User: My target is a DtxR-family metal-dependent repressor from the TACK group: MAELQAKITPGLQEYLTAIYRLQRKGKAVGVKELADELDVTLPSVIDALKRLSKAGLVNYNRYSKVTLTENGEKSAILIINKEEIFYEFLRGILGIEDERAREEACWMEHGVSWESAERLKLFIDFLRENMHNISEEFKKFINERQNSAI

My starting minibinder is: DEAKELAEELYKKAKELYEEGKKTNDPQTIFEAFVIHSFATDLKNGKESPFFRGESLREVINVLKLLLN

Computed backbone of the complex, before any changes:
Amino acid sequence: MAELQAKITPGLQEYLTAIYRLQRKGKAVGVKELADELDVTLPSVIDALKRLSKAGLVNYNRYSKVTLTENGEKSAILIINKEEIFYEFLRGILGIEDERAREEACWMEHGVSWESAERLKLFIDFLRENMHNISEEFKKFINERQNSAI
Amino acid sequence: DEAKELAEELYKKAKELYEEGKKTNDPQTIFEAFVIHSFATDLKNGKESPFFRGESLREVINVLKLLLN
């Protein structure tokens, strides 16, 4: 479990989570599938897979399907859960448009600590448990402030 | 049933990871404990986790068992 602290670049994280999401869809995951999914070149995919394999996160052999190690799957699950916290906040609380909320949640995941993400999730839960219809009330507040020429 | 037994195992794992993360000042391990605890609660209450949207209970159980290791 401590090995889940092994740091990889945001770019490598994108490969790791892409492998996980494709695997969950029941798709065979190979170099070409990842290149198509991430809109990157085949050499870039191969380089990323070698680095992830060296980090112990993927099983990669030439011409075989790519699979996650146990640590790779756990890491992907954690990264995706962290990203979903930011999406939940942006979309579900702040009312940000879906496509933008998805994009910005991805960026926040790369730059915000595990501790801050946990604290944010607890804050979201606190708001929902103590303020019925928080997103609707916040939308009303925004409209009132804008009409008052903030 | 299998879901309730798994939820109990996940709670025990979450507690173990939480105590480990506190001892080592490791926020990532604490976050892992937090995530596992949340999954256990959803499973126990029969609530569909947003993470598993659209997946069968069997698929959910298989993934959650991985987190016990």

How does it sit?

Expert: All structures and binding outcomes here are computed, not measured. On the binder's second helix, Phe31 nestles among target Leu78, Lys82, Ile85, Trp114, Ala117 and Glu118, while Phe34 lies against target Glu118, Lys121 and Leu122. The binder's loop residues Phe51 and Glu55 meet target Arg24, and its third helix rests near target Glu70 and Glu73.

User: Call the best binder so far the parent sequence. Would mutating its Phe31 to Lys and Leu66 to Glu be a step backward?

Expert: Yes, predicted binding worsens greatly. No reliable pose emerges, but lysine puts charge into a largely hydrophobic pocket, and Glu66 may repel target Glu70 and Glu73.

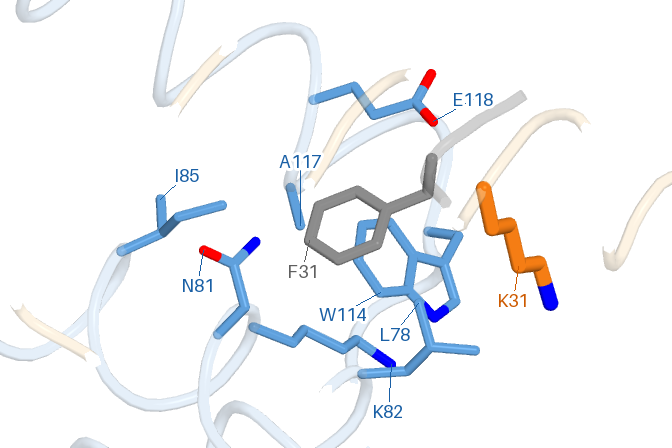
Phe31 to Lys near target Leu78, Ile85 and Trp114, with the old side chain gray, the new orange and target residues blue. Dashes in these pictures mark polar contacts in a single prediction; the discussion ignores those that don't recur across predictions.

User: What do Gln28 to Met and Phe52 to Ser do to affinity?

Expert: They lower predicted affinity and leave the pose uncertain. Methionine probably forfeits Gln28's hydrogen bond to target Trp114; Phe52 only grazes target Arg24.

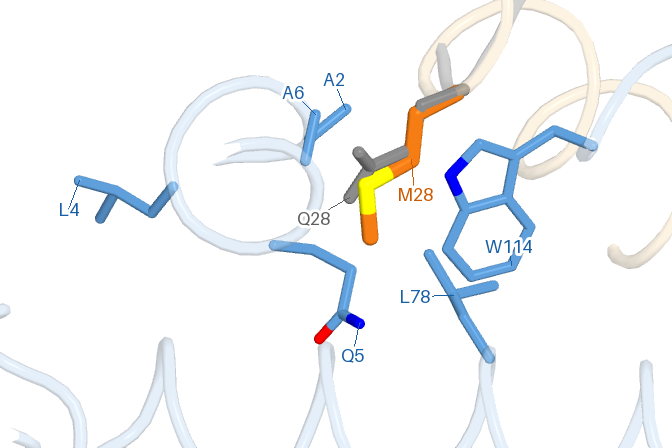
Gln28 to Met near target Gln5 and Trp114.

User: Choose one label for Phe31 to Val with Leu67 to Met: beneficial, detrimental, or neutral.

Expert: Strongly detrimental, as modelled, with no dependable pose. Valine is probably too small for phenylalanine's pocket, while Leu67 has little target contact to lose.

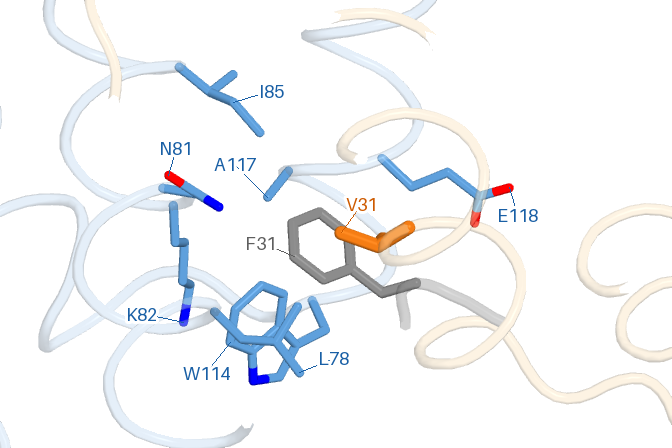
Phe31 to Val near target Ile85 and Trp114.

User: Does the variant with Asp26 to Gly and Phe31 to Arg hold on more tightly?

Expert: Seemingly not; its predicted grip loosens sharply, and its placement is unclear. Asp26 merely brushes target Gln5, so trading the pocket's aromatic ring for a charge is the likelier cause.

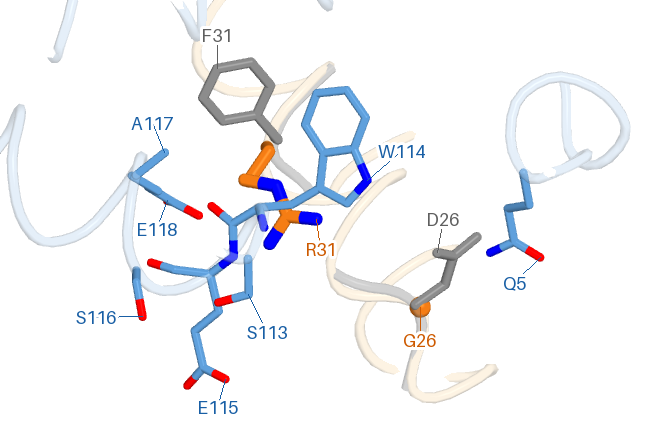
Asp26 to Gly and Phe31 to Arg, overlaid on the parent pose near target Gln5 and Trp114.

User: Would I regret ordering Gln28 to His with Phe34 to Asp?

Expert: Probably; predicted binding gets much worse. With no trustworthy pose, I can only infer that the short aspartate loses packing and repels target Glu118, while histidine may disturb the hydrogen bond to target Trp114.

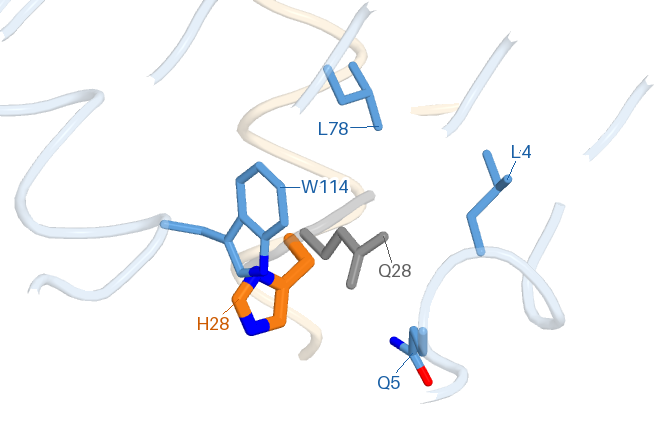
Gln28 to His, overlaid on the parent pose near target Gln5 and Trp114.

User: After Phe34 to Arg and Leu67 to Phe, how well does it bind?

Expert: Better than before, by prediction, so this becomes the parent sequence. Arg34 trades phenylalanine's broader packing for a salt bridge with target Glu118. Phe67 settles against target Lys74, Ile77 and Leu78, a patch leucine hardly reaches. Either could explain the gain, which comes despite binder Asn69 losing its backbone hydrogen bond to target Lys74.

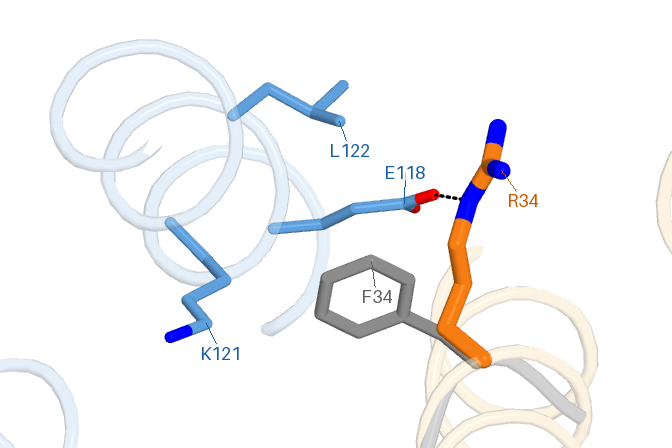
Phe34 to Arg near target Glu118, Lys121 and Leu122.

User: Would Val63 to Arg with Asn69 to Ile be a step backward?

Expert: Yes, modelled binding worsens. Unlike valine, Arg63 forms a salt bridge with target Glu73, but it also approaches the target's positive Arg24. Ile69 loses the hydrogen bond to target Glu70. These costs may outweigh the bridge and some new packing elsewhere.

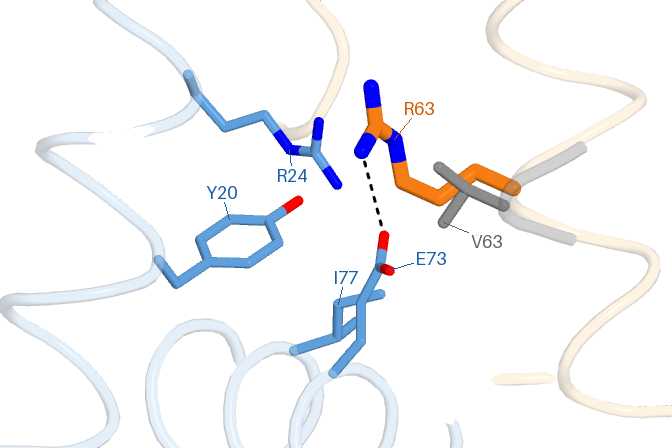
Val63 to Arg near target Arg24 and Glu73.

User: What do Phe31 to Leu and Phe52 to Tyr do to affinity?

Expert: They lower it in the prediction. The pose shifts, and Leu31 keeps target Trp114 and Glu118 but loses Asn81, Lys82 and Ile85, suggesting that hydrophobicity alone is insufficient. Binder position 52 remains peripheral.

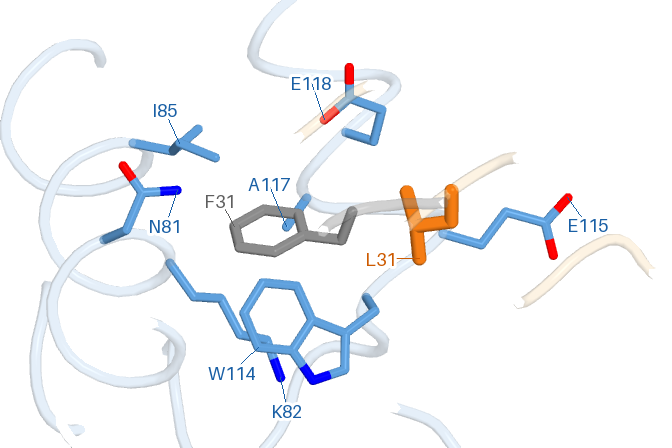
Phe31 to Leu near target Lys82, Ile85 and Trp114.

User: Is Phe39 to Trp with Glu55 to Asp beneficial, detrimental, or neutral?

Expert: Beneficial, as computed, and both mutations join the parent sequence. Their own contacts don't explain why: position 39 still leans on target Ile77, and 55 still pairs with target Arg24. Added packing by binder Ile30, Phe31 and Arg34 may contribute.

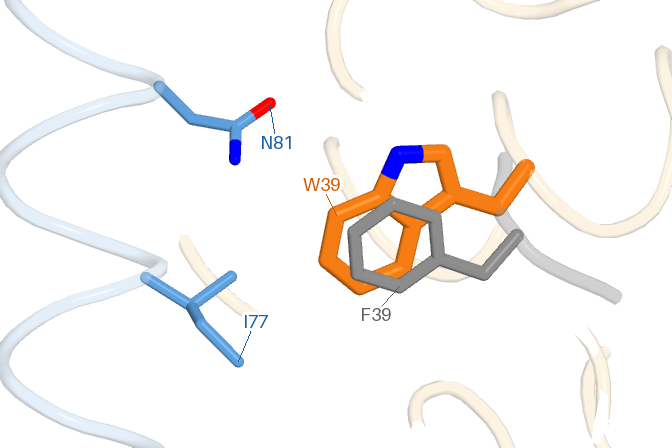
Phe39 to Trp near target Ile77 and Asn81.

User: Does the variant with Pro27 to Met and Trp39 to Leu hold on more tightly?

Expert: Seemingly not; its modelled grip is far looser. Met27 keeps proline's contact with target Glu115, but Leu39 scarcely reaches target Ile77. Binder Ile30 and Arg34 also lose packing, suggesting a less snugly seated helix.

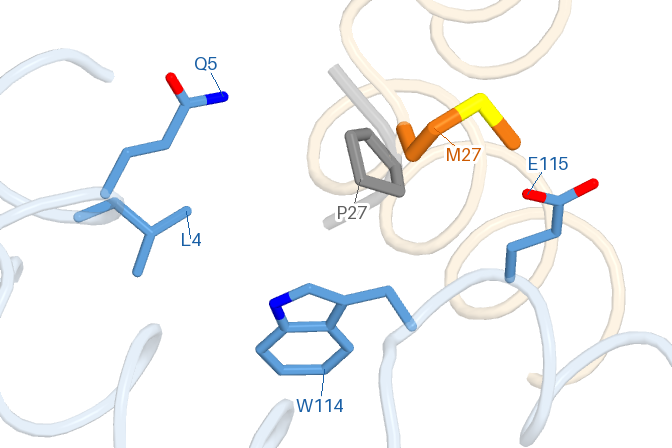
Pro27 to Met near target Trp114 and Glu115.

User: Would I regret ordering Asn25 to Glu with Phe31 to Tyr?

Expert: Probably; expected binding gets worse. Position 25 makes no lasting contact either way. Tyr31 hydrogen-bonds to target Asn81 and the Lys82 backbone but loses packing against Ile85, Ala117 and Glu118, so accommodating its hydroxyl may spoil the fit.

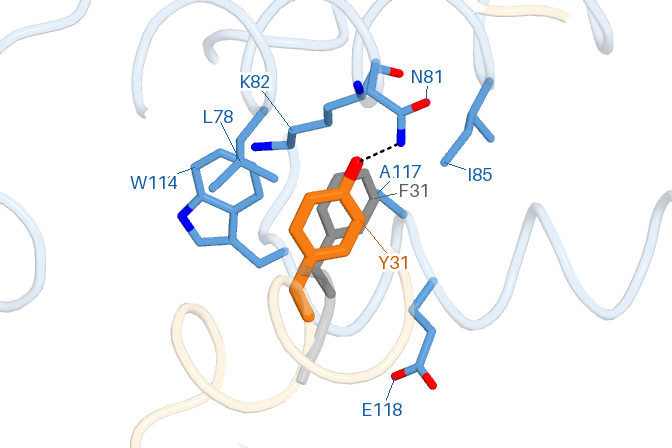
Phe31 to Tyr near target Asn81, Lys82 and Ile85.

User: After Phe31 to Lys and Val35 to Ala, how well does it bind?

Expert: Far less well, by prediction, with no convincing pose. Lysine again seems a poor substitute for the ring, and alanine may remove valine's light touch on target Asn81.

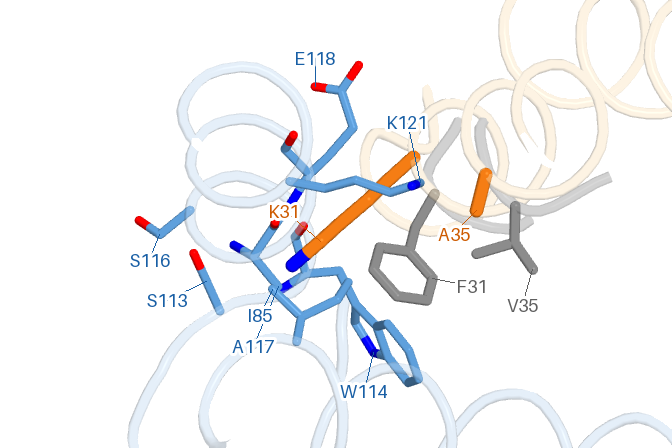
Phe31 to Lys and Val35 to Ala, overlaid on the parent pose near target Ile85 and Trp114.

User: Would Ser49 to Pro with Asp55 to Ser be a step backward?

Expert: No, a predicted step forward, making this the parent sequence. Ser55 replaces the salt bridge to target Arg24 with a hydrogen bond, and binder Glu32 gains a salt bridge to target Lys74. Neither residue at 49 consistently touches the target, though proline might stiffen the loop.

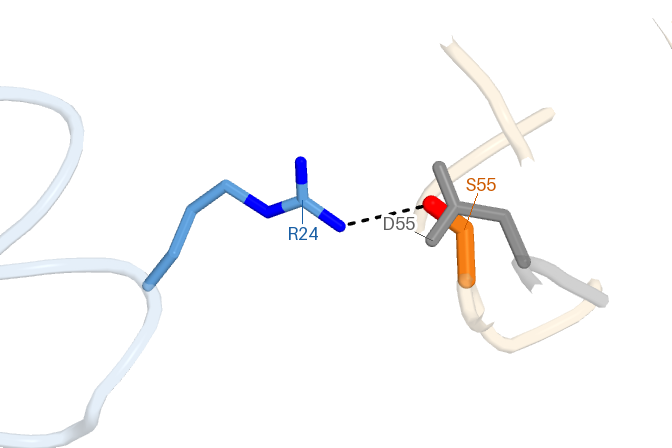
Asp55 to Ser near target Arg24.

User: What do Glu32 to Ile and Ser38 to His do to affinity?

Expert: They lower computed affinity steeply. Ile32 still meets target Leu78 but cannot pair with Lys74, and His38 gives up a faint contact with target Lys121. Packing lost at binder Pro27, Ile30 and Phe31 probably adds to the cost.

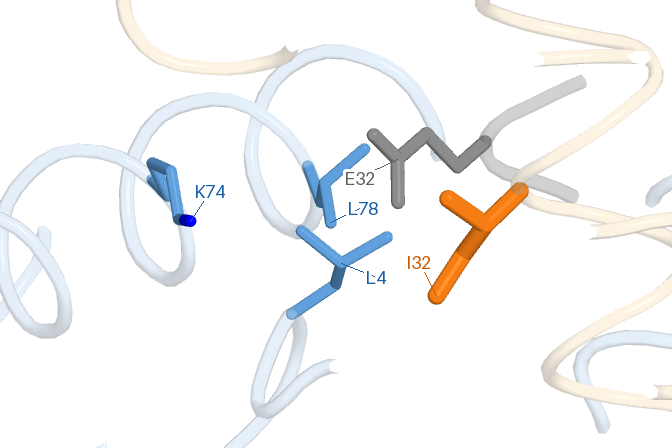
Glu32 to Ile near target Lys74 and Leu78.

User: Choose a label for Phe31 to Asp with Leu66 to Phe: beneficial, detrimental, or neutral.

Expert: Severely detrimental in the prediction, with the pose unresolved. Burying a small acid near target Glu118 is probably costly. Any effect of replacing Leu66, which rests against target Glu70, Glu73 and Lys74, cannot be separated out.

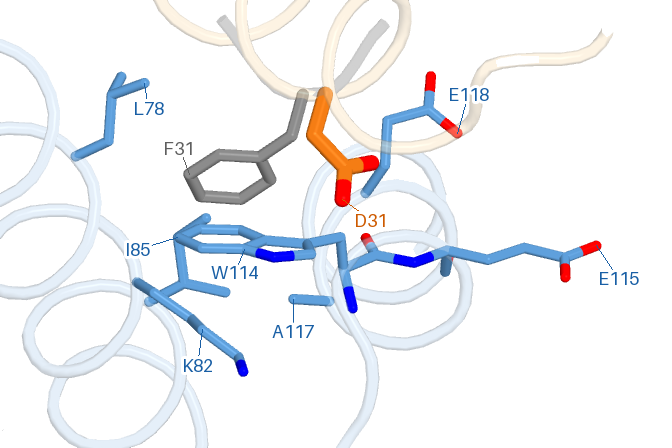
Phe31 to Asp, overlaid on the parent pose near target Trp114 and Glu118.

User: Does the variant with Pro27 to Ile and Arg34 to Lys hold on more tightly?

Expert: Seemingly not; its predicted grip weakens greatly. Ile27 loses target Glu115. Lys34 keeps the salt bridge to target Glu118 but leaves Lys121 and Leu122 for Trp114, and binder Phe31 loses some packing. New salt bridges from binder Arg53 to target Glu84 and Glu88 apparently cannot compensate.

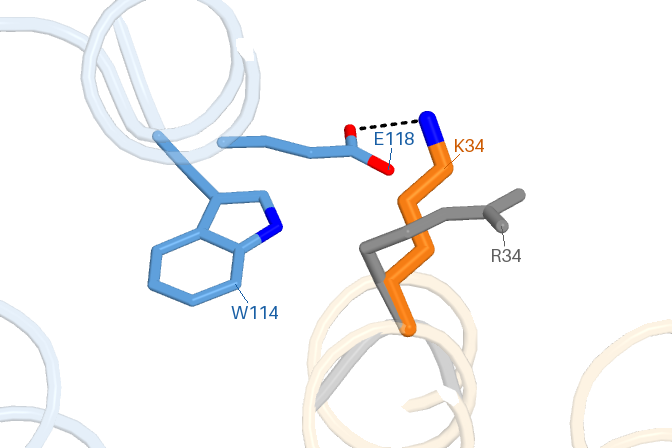
Arg34 to Lys near target Trp114 and Glu118, with the parent overlaid on the variant's pose.

User: Which design comes out best?

Expert: The one carrying Phe34 to Arg, Phe39 to Trp, Ser49 to Pro, Glu55 to Ser and Leu67 to Phe. It is predicted to bind far better than the start, with a confidently modelled interface: DEAKELAEELYKKAKELYEEGKKTNDPQTIFEARVIHSWATDLKNGKEPPFFRGSSLREVINVLKLFLN

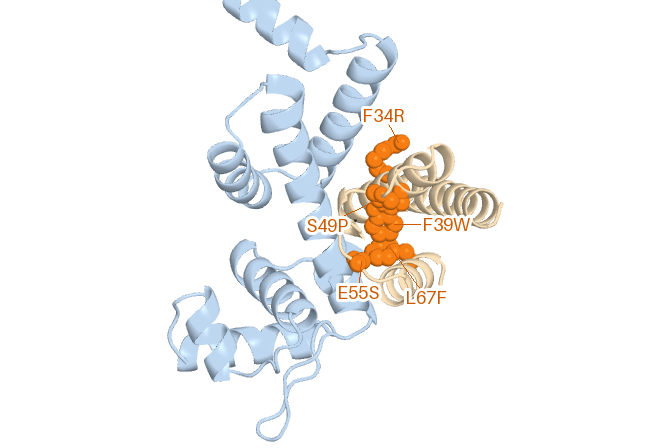
The final complex, with the target pale blue, the binder pale orange and side chains that differ from the start as orange spheres.

User: What does this target want from a binder?

Expert: The mutations come in pairs, so individual preferences are inferred. The predictions most consistently favor phenylalanine at binder position 31, between target Leu78, Ile85 and Trp114. They also favor large aromatics around target Ile77, supplied by binder Trp39, Phe67 and the unvaried Phe51, with Pro27 and Leu66 retained for flanking contacts.

Around that core, they favor complementary polar groups: binder Arg34 for target Glu118, binder Glu32 for target Lys74, and a hydrogen-bonding partner at 55 for target Arg24. They argue against charged, smaller or hydroxyl-bearing residues at 31, aspartate or even lysine at 34, positive charge near target Arg24, and new polar contacts that cost packing in the pocket.